The starting design is a 121-residue nanobody that sits against a bacterial zinc-binding protein, covering a largely helical patch and a neighboring loop.

Target: MSEKKSCCCSAAPKLLFACSGGADVGALADQVARKLTADGVAKMFCLAGIGGRVSGILKTTEAASKIVAIDGCPLNCARKSLEEAGFTDFGHVQLADLGFKKGESPVTEERVMTAAMAVAPHFANLS

Starting nanobody: QVQLQESGGGLVQAGGSLRLSCTYSGQTEYLTAIGWFRQAPGKERETVATITFYRSSTQYADAVKGRFTISRDNAKDTVYLEMNSLKPEDTAVYYCASMRVRDGKLVPENWGQGTQVTVSS

Predicted structure:
């Protein structure tokens, strides 16, 4: 069976997955995830690795203490990618629900900050 | 729902100081920010200051910049408004409100009952 290298105090990672789609709201989702990573709130992880079933990505995601998916539009590509890979316990933020409309929401510092304010609280409620 | 309770209001002379407290409770798991607002008799309620829980970013109305400071104490679930160099035009009922992102903007959602601040000349 497995060798145990654990320190009993190891913290599981907090992970973000952004759709990073081609539309302005997809770019916004991407930039929000990167901003929250830079600020130490969570770590943006590879959604493409979830879709491709990359074993290291799946294992890290299985070990996460919190997972949040950020989708720019109602197609919910990030949410669906995680669900198809078997993940069911994660937070979800769709930027359209916050009022960011596709085609009318070019990436700006203000919009990234505003969306980040709505996403960050999902990581404060670790159980 | 988030519940909010203000305290610390009162009567103070011009040039004086007060500290208002806003204690919040309830469904706070997605609380984005707390704002202080004020309403003078016959006027519309206006934003005074806001503080986000993400990065504790603050913003102030021009009329209070340099005189008022908003801050938070997570251990006590409390947000403060330190008011210095008070002027008679600061006289108002002060409200705290929980805030969330809606329509691409940070907007108030739940309100406290308010606390009266009166600044005598």
């Amino acid at each position: 069976m497995s060798e145990k290298k654990s320190c009993c105090c190891s913290a599981a990672p907090k992970l973000l997955f952004a759709c990073s789609g081609g539309a302005d709201v997809g770019a916004l989702a991407d930039q929000v995830a990167r901003k929250l990573t830079a600020d130490g709130v969570a770590k943006m992880f590879c959604l493409a690795g979830i879709g491709g079933r990359v074993s290291g990505i799946l294992k890290t995601t299985e070990a996460a203490s919190k997972i949040v998916a950020i989708d720019g539009c109602p197609l919910n590509c990030a949410r669906k990618s995680l669900e198809e890979a078997g993940f069911t316990d994660f937070g979800h933020v769709q930027l359209a629900d916050l009022g960011f409309k596709k085609g009318e929401s070019p990436v700006t510092e203000e919009r990234v900050m505003t969306a980040a304010m709505a996403v960050a609280p999902h990581f404060a409620n670790l159980s | 729902q988030v519940q909010l309770q203000e305290s610390g209001g009162g009567l103070v002379q011009a040039g004086g100081s007060l500290r208002l407290s806003c204690t919040y409770s309830g469904q706070t798991e997605y609380l984005t920010a707390i704002g202080w607002f004020r309403q003078a008799p016959g006027k519309e309620r206006e934003t005074v200051a806001t503080i986000t829980f993400y990065r504790s970013s603050t913003q102030y109305a021009d009329a209070v910049k340099g005189r008022f400071t908003i801050s938070r104490d997570n251990a006590k679930d409390t947000v403060y408004l330190e008011m210095n160099s008070l002027k008679p035009e600061d006289t108002a009922v002060y409200y705290c409100a929980s805030m969330r992102v809606r329509d691409g903007k940070l907007v108030p959602e739940n309100w406290g009952q308010g606390t009266q601040v009166t600044v005598s000349s």

Residues are numbered sequentially along each chain, not by an antibody scheme. All structures and binding changes here are computed predictions, not measurements.

In CDR2, Y54 lies among target K35, L36, V41, M113, A116, M117 and A120 and hydrogen-bonds to target D39. Binder R55 forms a salt bridge with D39, close to the like-charged target K35. Binder T32, T52 and L106 gather around target M117, and binder Y30 meets target H122. In CDR3, V101 rests against target L98, T114 and A118, while D103 and G104 make backbone hydrogen bonds with L98. This design is the first lead.

Y54F is likely, relative to the current lead, strongly detrimental to binding. The variant cannot be placed reliably on the target. Phenylalanine keeps the ring but lacks the hydroxyl, suggesting that the hydrogen bond to target D39 helps anchor CDR2.

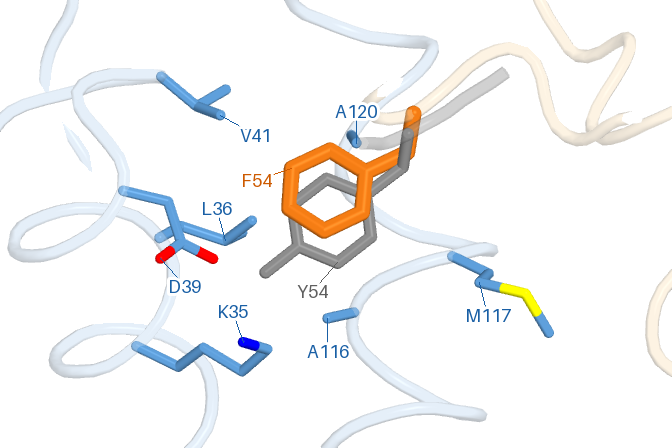
Y54F beside target K35, L36, D39 and M117, with the old side chain gray, the new one orange and target residues blue. Throughout, dashed lines are the polar contacts of just the one model drawn; the description keeps to bonds found in a majority of the models.

As a result of G104K, much of the predicted affinity is lost. The glycine bonds to target L98 through its backbone, and with lysine no dependable binding mode emerges. A positive charge may be unwelcome beside the nonpolar L98 and F100 of the target.

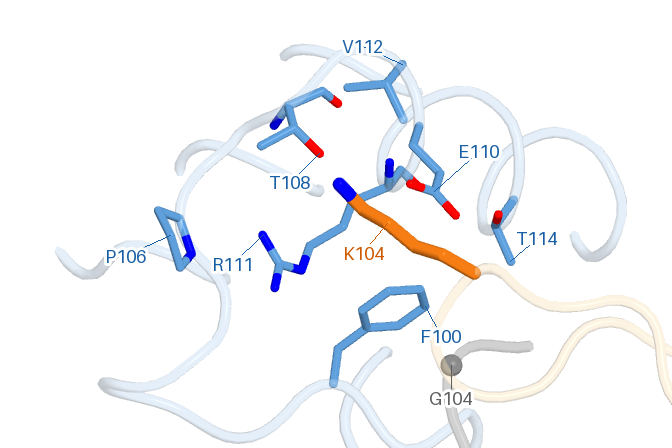
G104K laid onto the earlier design's pose, with target F100, E110, R111 and T114.

The complex bearing L106A is likely looser than with the current lead. Leucine leans on target M117, whereas the alanine variant has no clear docking position. A lone methyl group probably cannot reach the methionine.

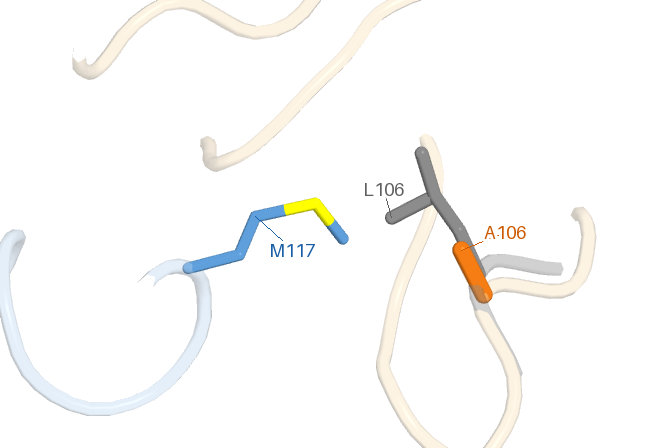
L106A with target M117.

Against the current lead, T32H is predicted to leave binding about unchanged. Histidine keeps the threonine's contact with target M117 and adds A118, while binder Y54 loses touch with target K35. The ring fits but brings no evident benefit, so the lead keeps threonine.

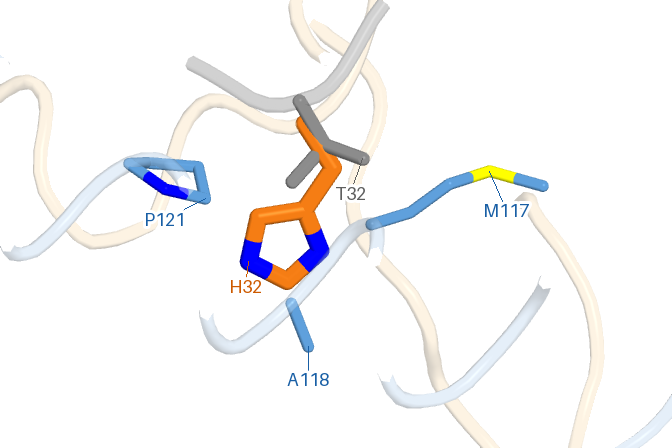
T32H with target M117, A118 and P121.

Within the binder, the T32D change decreases predicted affinity. The contact with target M117 gives way to an uncertain placement. Since the larger histidine is tolerated, charge is a likelier cause than size: a carboxylate is costly to bury against methionine.

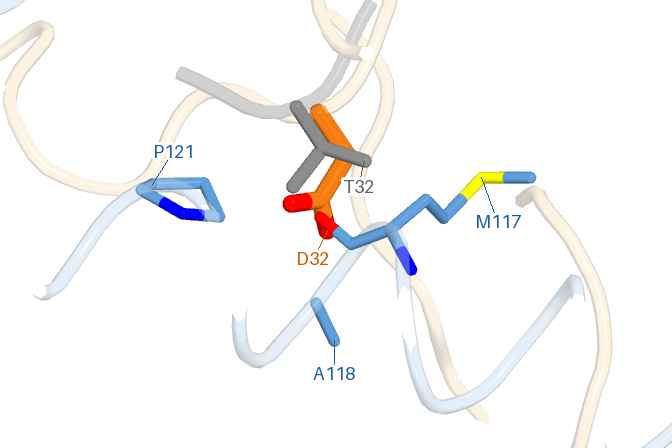
T32D with target M117, A118 and P121.

Y54I is likely very harmful to binding, and the variant finds no convincing position on the target. Isoleucine is hydrophobic, but it offers neither the flat ring that spreads between target L36 and M117 nor a hydroxyl for D39.

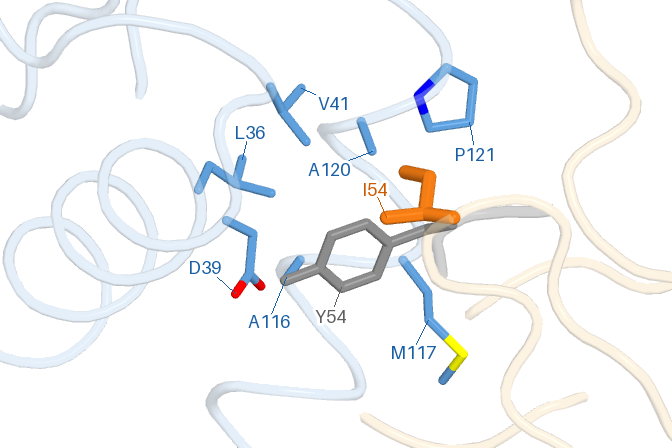
Y54I laid onto the earlier design's pose, with target L36, D39, V41 and M117.

With V101M, predicted affinity falls sharply. Valine sits among target L98, T114 and A118, and the methionine variant has no well-defined fit. The longer chain may crowd a space suited to a compact residue.

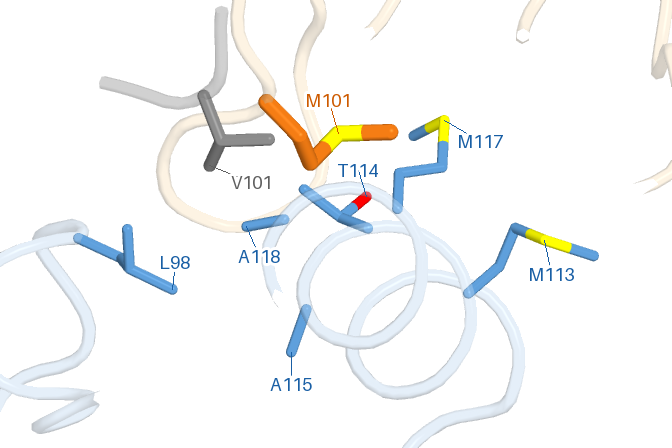
V101M laid onto the earlier design's pose, with target L98, T114, M117 and A118.

The complex bearing V101T is likely far looser than the lead's, and its geometry is uncertain. Threonine has nearly valine's shape but swaps a methyl for a hydroxyl. Taken with the methionine result, this suggests that the space by target L98 and A118 needs a side chain both small and nonpolar.

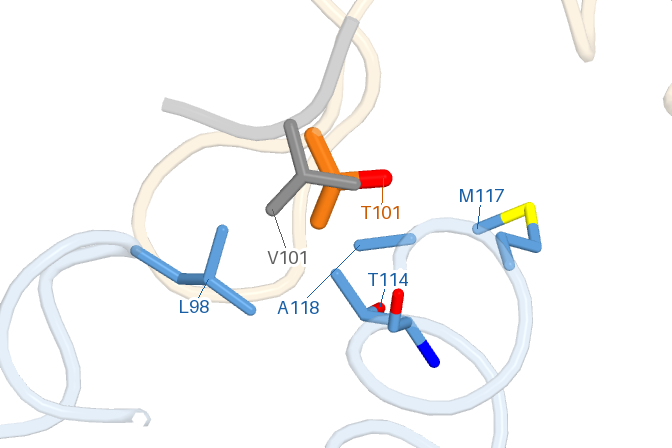
V101T laid onto the earlier design's pose, with target L98, T114, M117 and A118.

Y54A is predicted to make a much poorer binder than the current lead. No trustworthy arrangement remains. Alanine removes both the ring and the bond to target D39, presumably leaving the hydrophobic surface around L36 and M117 uncovered.

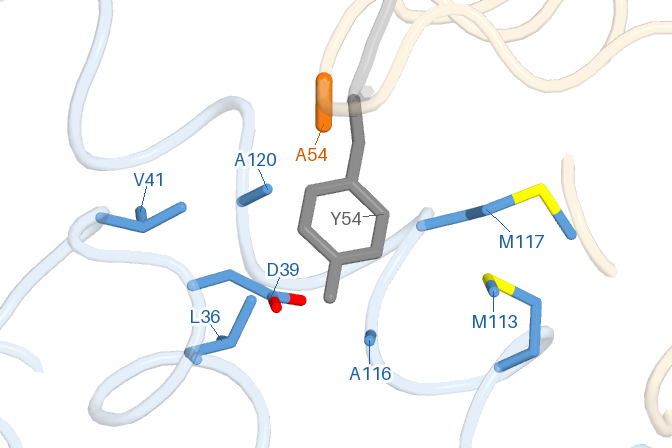
Y54A laid onto the earlier design's pose, with target L36, D39, M113 and M117.

The R55L change does not appreciably alter predicted affinity. The salt bridge to target D39 disappears, as does the like-charge approach to K35, and leucine instead lies against target M113, A116, M117 and A120. Binder Y54 shifts toward target P121 and A124, giving up K35, L36 and its bond to D39. New hydrophobic contact seems to offset the lost polar bonds, and arginine stays in the lead.

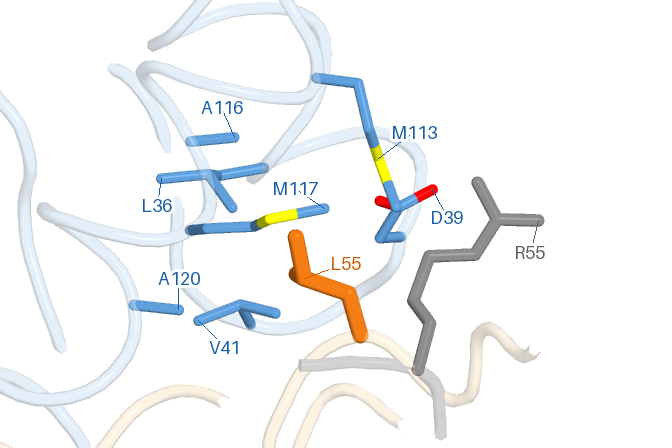
R55L with target D39, M113, A116, M117 and A120.

L106F is likely a major setback for binding. Where leucine meets target M117, phenylalanine leaves the complex unresolved. With alanine also unfavorable, the position appears to need a medium-sized aliphatic chain, a rigid ring perhaps being too bulky.

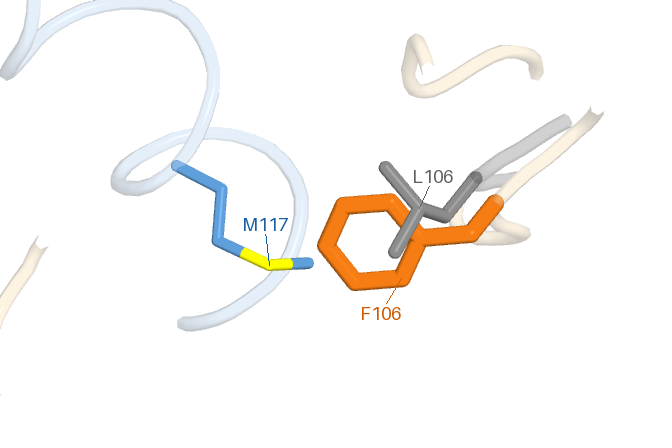
L106F laid onto the earlier design's pose, with target M117.

As a result of G104L, a great deal of predicted affinity is gained. Leucine keeps the backbone hydrogen bond to target L98 and adds side-chain contact with target G99 and F100. Elsewhere, binder E29 comes against target H122. Covering the loop's nonpolar surface probably accounts for the gain, which would also explain why charged lysine fares so differently. This variant becomes the current lead.

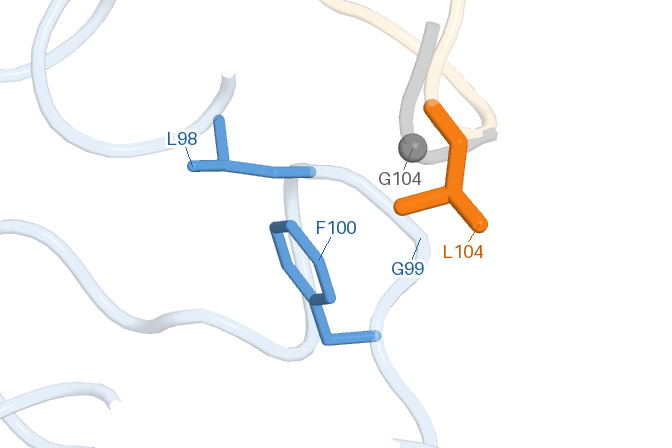
G104L with target L98, G99 and F100.

The complex with L31I added is likely tighter than the G104L lead. Both leucine and isoleucine only graze target P121, and binder V101 loses its contact with target A118. The contacts do not explain the improvement, though a beta-branched residue might subtly reshape CDR1. The lead now carries G104L+L31I.

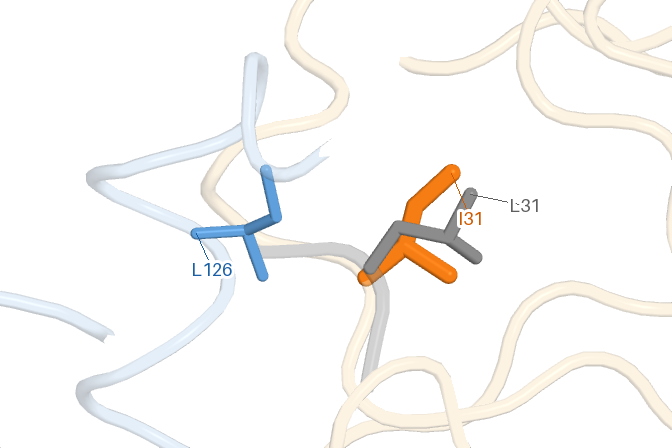
L31I with target L126.

Y54F, this time on G104L+L31I, is predicted to give a poorer binder than the current lead. The ring stays against target L36, M113, A116, M117 and A120 but loses K35, V41 and the hydrogen bond to D39. The penalty is milder than on the starting design, perhaps because binder L104 now helps hold the complex together. The hydroxyl still appears useful, and tyrosine is retained.

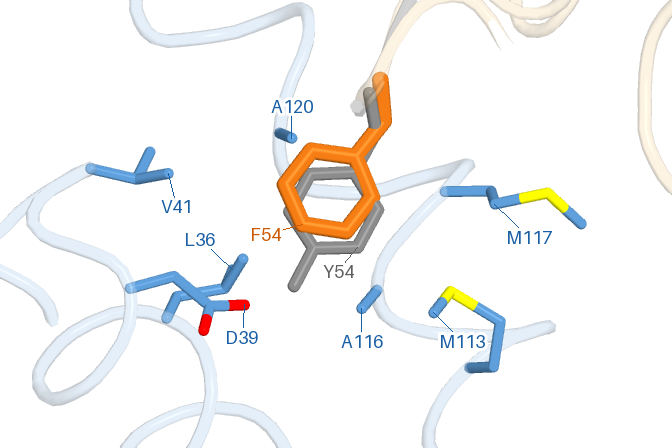
Y54F with target L36, D39, V41, M113 and M117.

The R102D change greatly decreases predicted affinity. Arginine only brushes target L98, yet the aspartate variant cannot be docked with any certainty. So slight a contact does not account for this; repulsion from target D97, or a disturbed CDR3 next to binder D103, is possible.

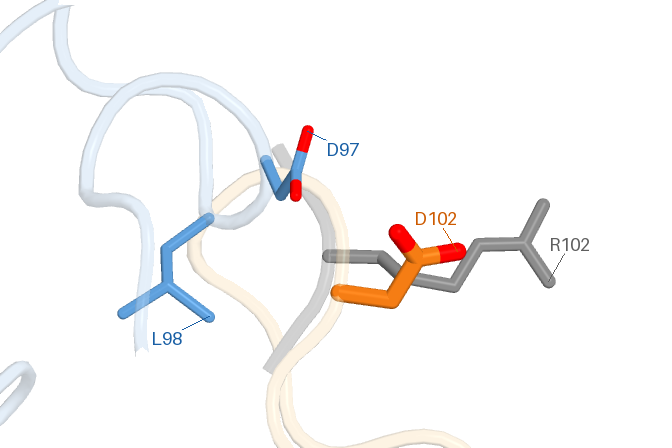
R102D with target D97 and L98.

T32A is likely, relative to the current lead, beneficial for binding. Alanine still touches target M117. Binder V101 trades target T114 for M117 and A118, binder L106 renews its contact with M117, and binder Y54 loses target K35. A small nonpolar residue may let CDR3 settle closer around the methionine, consistent with histidine adding nothing and aspartate doing harm. The lead becomes G104L+L31I+T32A.

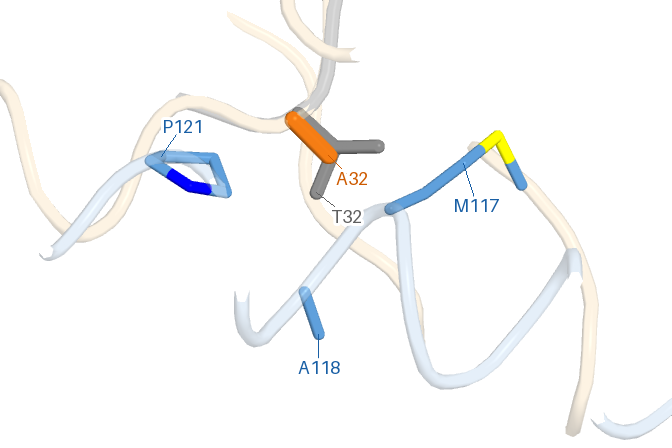
T32A with target M117, A118 and P121.

With Y54K, predicted affinity is largely lost, and the binder has no reliable placement. Lysine could in principle pair with target D39, but it replaces the ring with a flexible, charged chain over L36, M113, A116, M117 and A120. That mostly nonpolar surface probably suits it poorly, and the lead is unchanged.

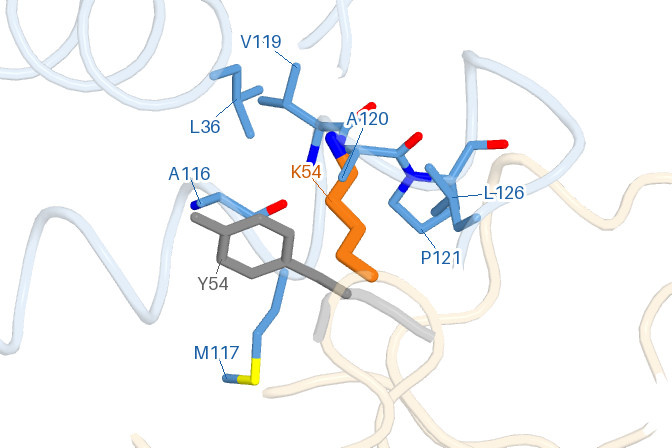
Y54K laid onto the earlier design's pose, with target L36, A116, M117 and A120.

The best design overall is L31I+T32A+G104L. It has a confidently modelled interface and is predicted to bind far better than the starting nanobody.

Final nanobody: QVQLQESGGGLVQAGGSLRLSCTYSGQTEYIAAIGWFRQAPGKERETVATITFYRSSTQYADAVKGRFTISRDNAKDTVYLEMNSLKPEDTAVYYCASMRVRDLKLVPENWGQGTQVTVSS

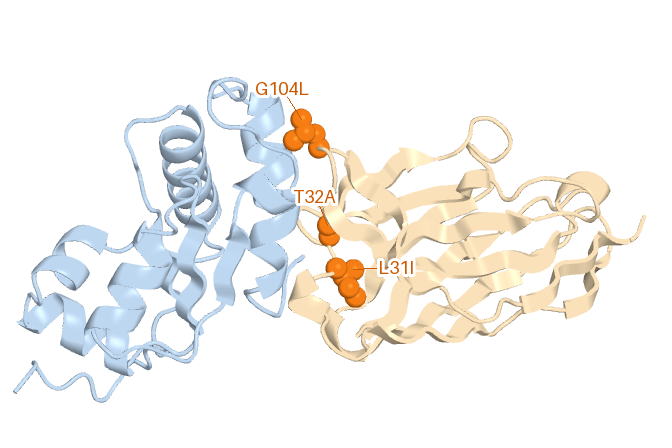
The whole final complex, with the target pale blue, the binder pale orange and the changed side chains L31I, T32A and G104L as orange spheres.

For this target, the predictions favor a close, mostly nonpolar fit around M117, supported on one side by D39 and on the other by the L98–F100 loop. Binder position 54 needs tyrosine, with its ring on the helical surface and its hydroxyl available to target D39; phenylalanine, isoleucine, alanine and lysine all fall short. Around target M117, the preferred binder residues are alanine at 32, valine at 101 and leucine at 106, with T52 also in contact. At the loop, the predictions favor backbone bonds from binder 103 and 104 to target L98, plus a leucine at 104 to cover target G99 and F100.

Isoleucine at binder 31 and arginine at 102 are also favored, although their direct contacts are faint. Position 55 is more permissive, accepting either a salt-bridging arginine or a hydrophobic leucine on the starting design. The changes to avoid, by these predictions, are aspartate at 32 or 102, lysine at 104, a longer or more polar side chain at 101, and a much smaller or aromatic one at 106.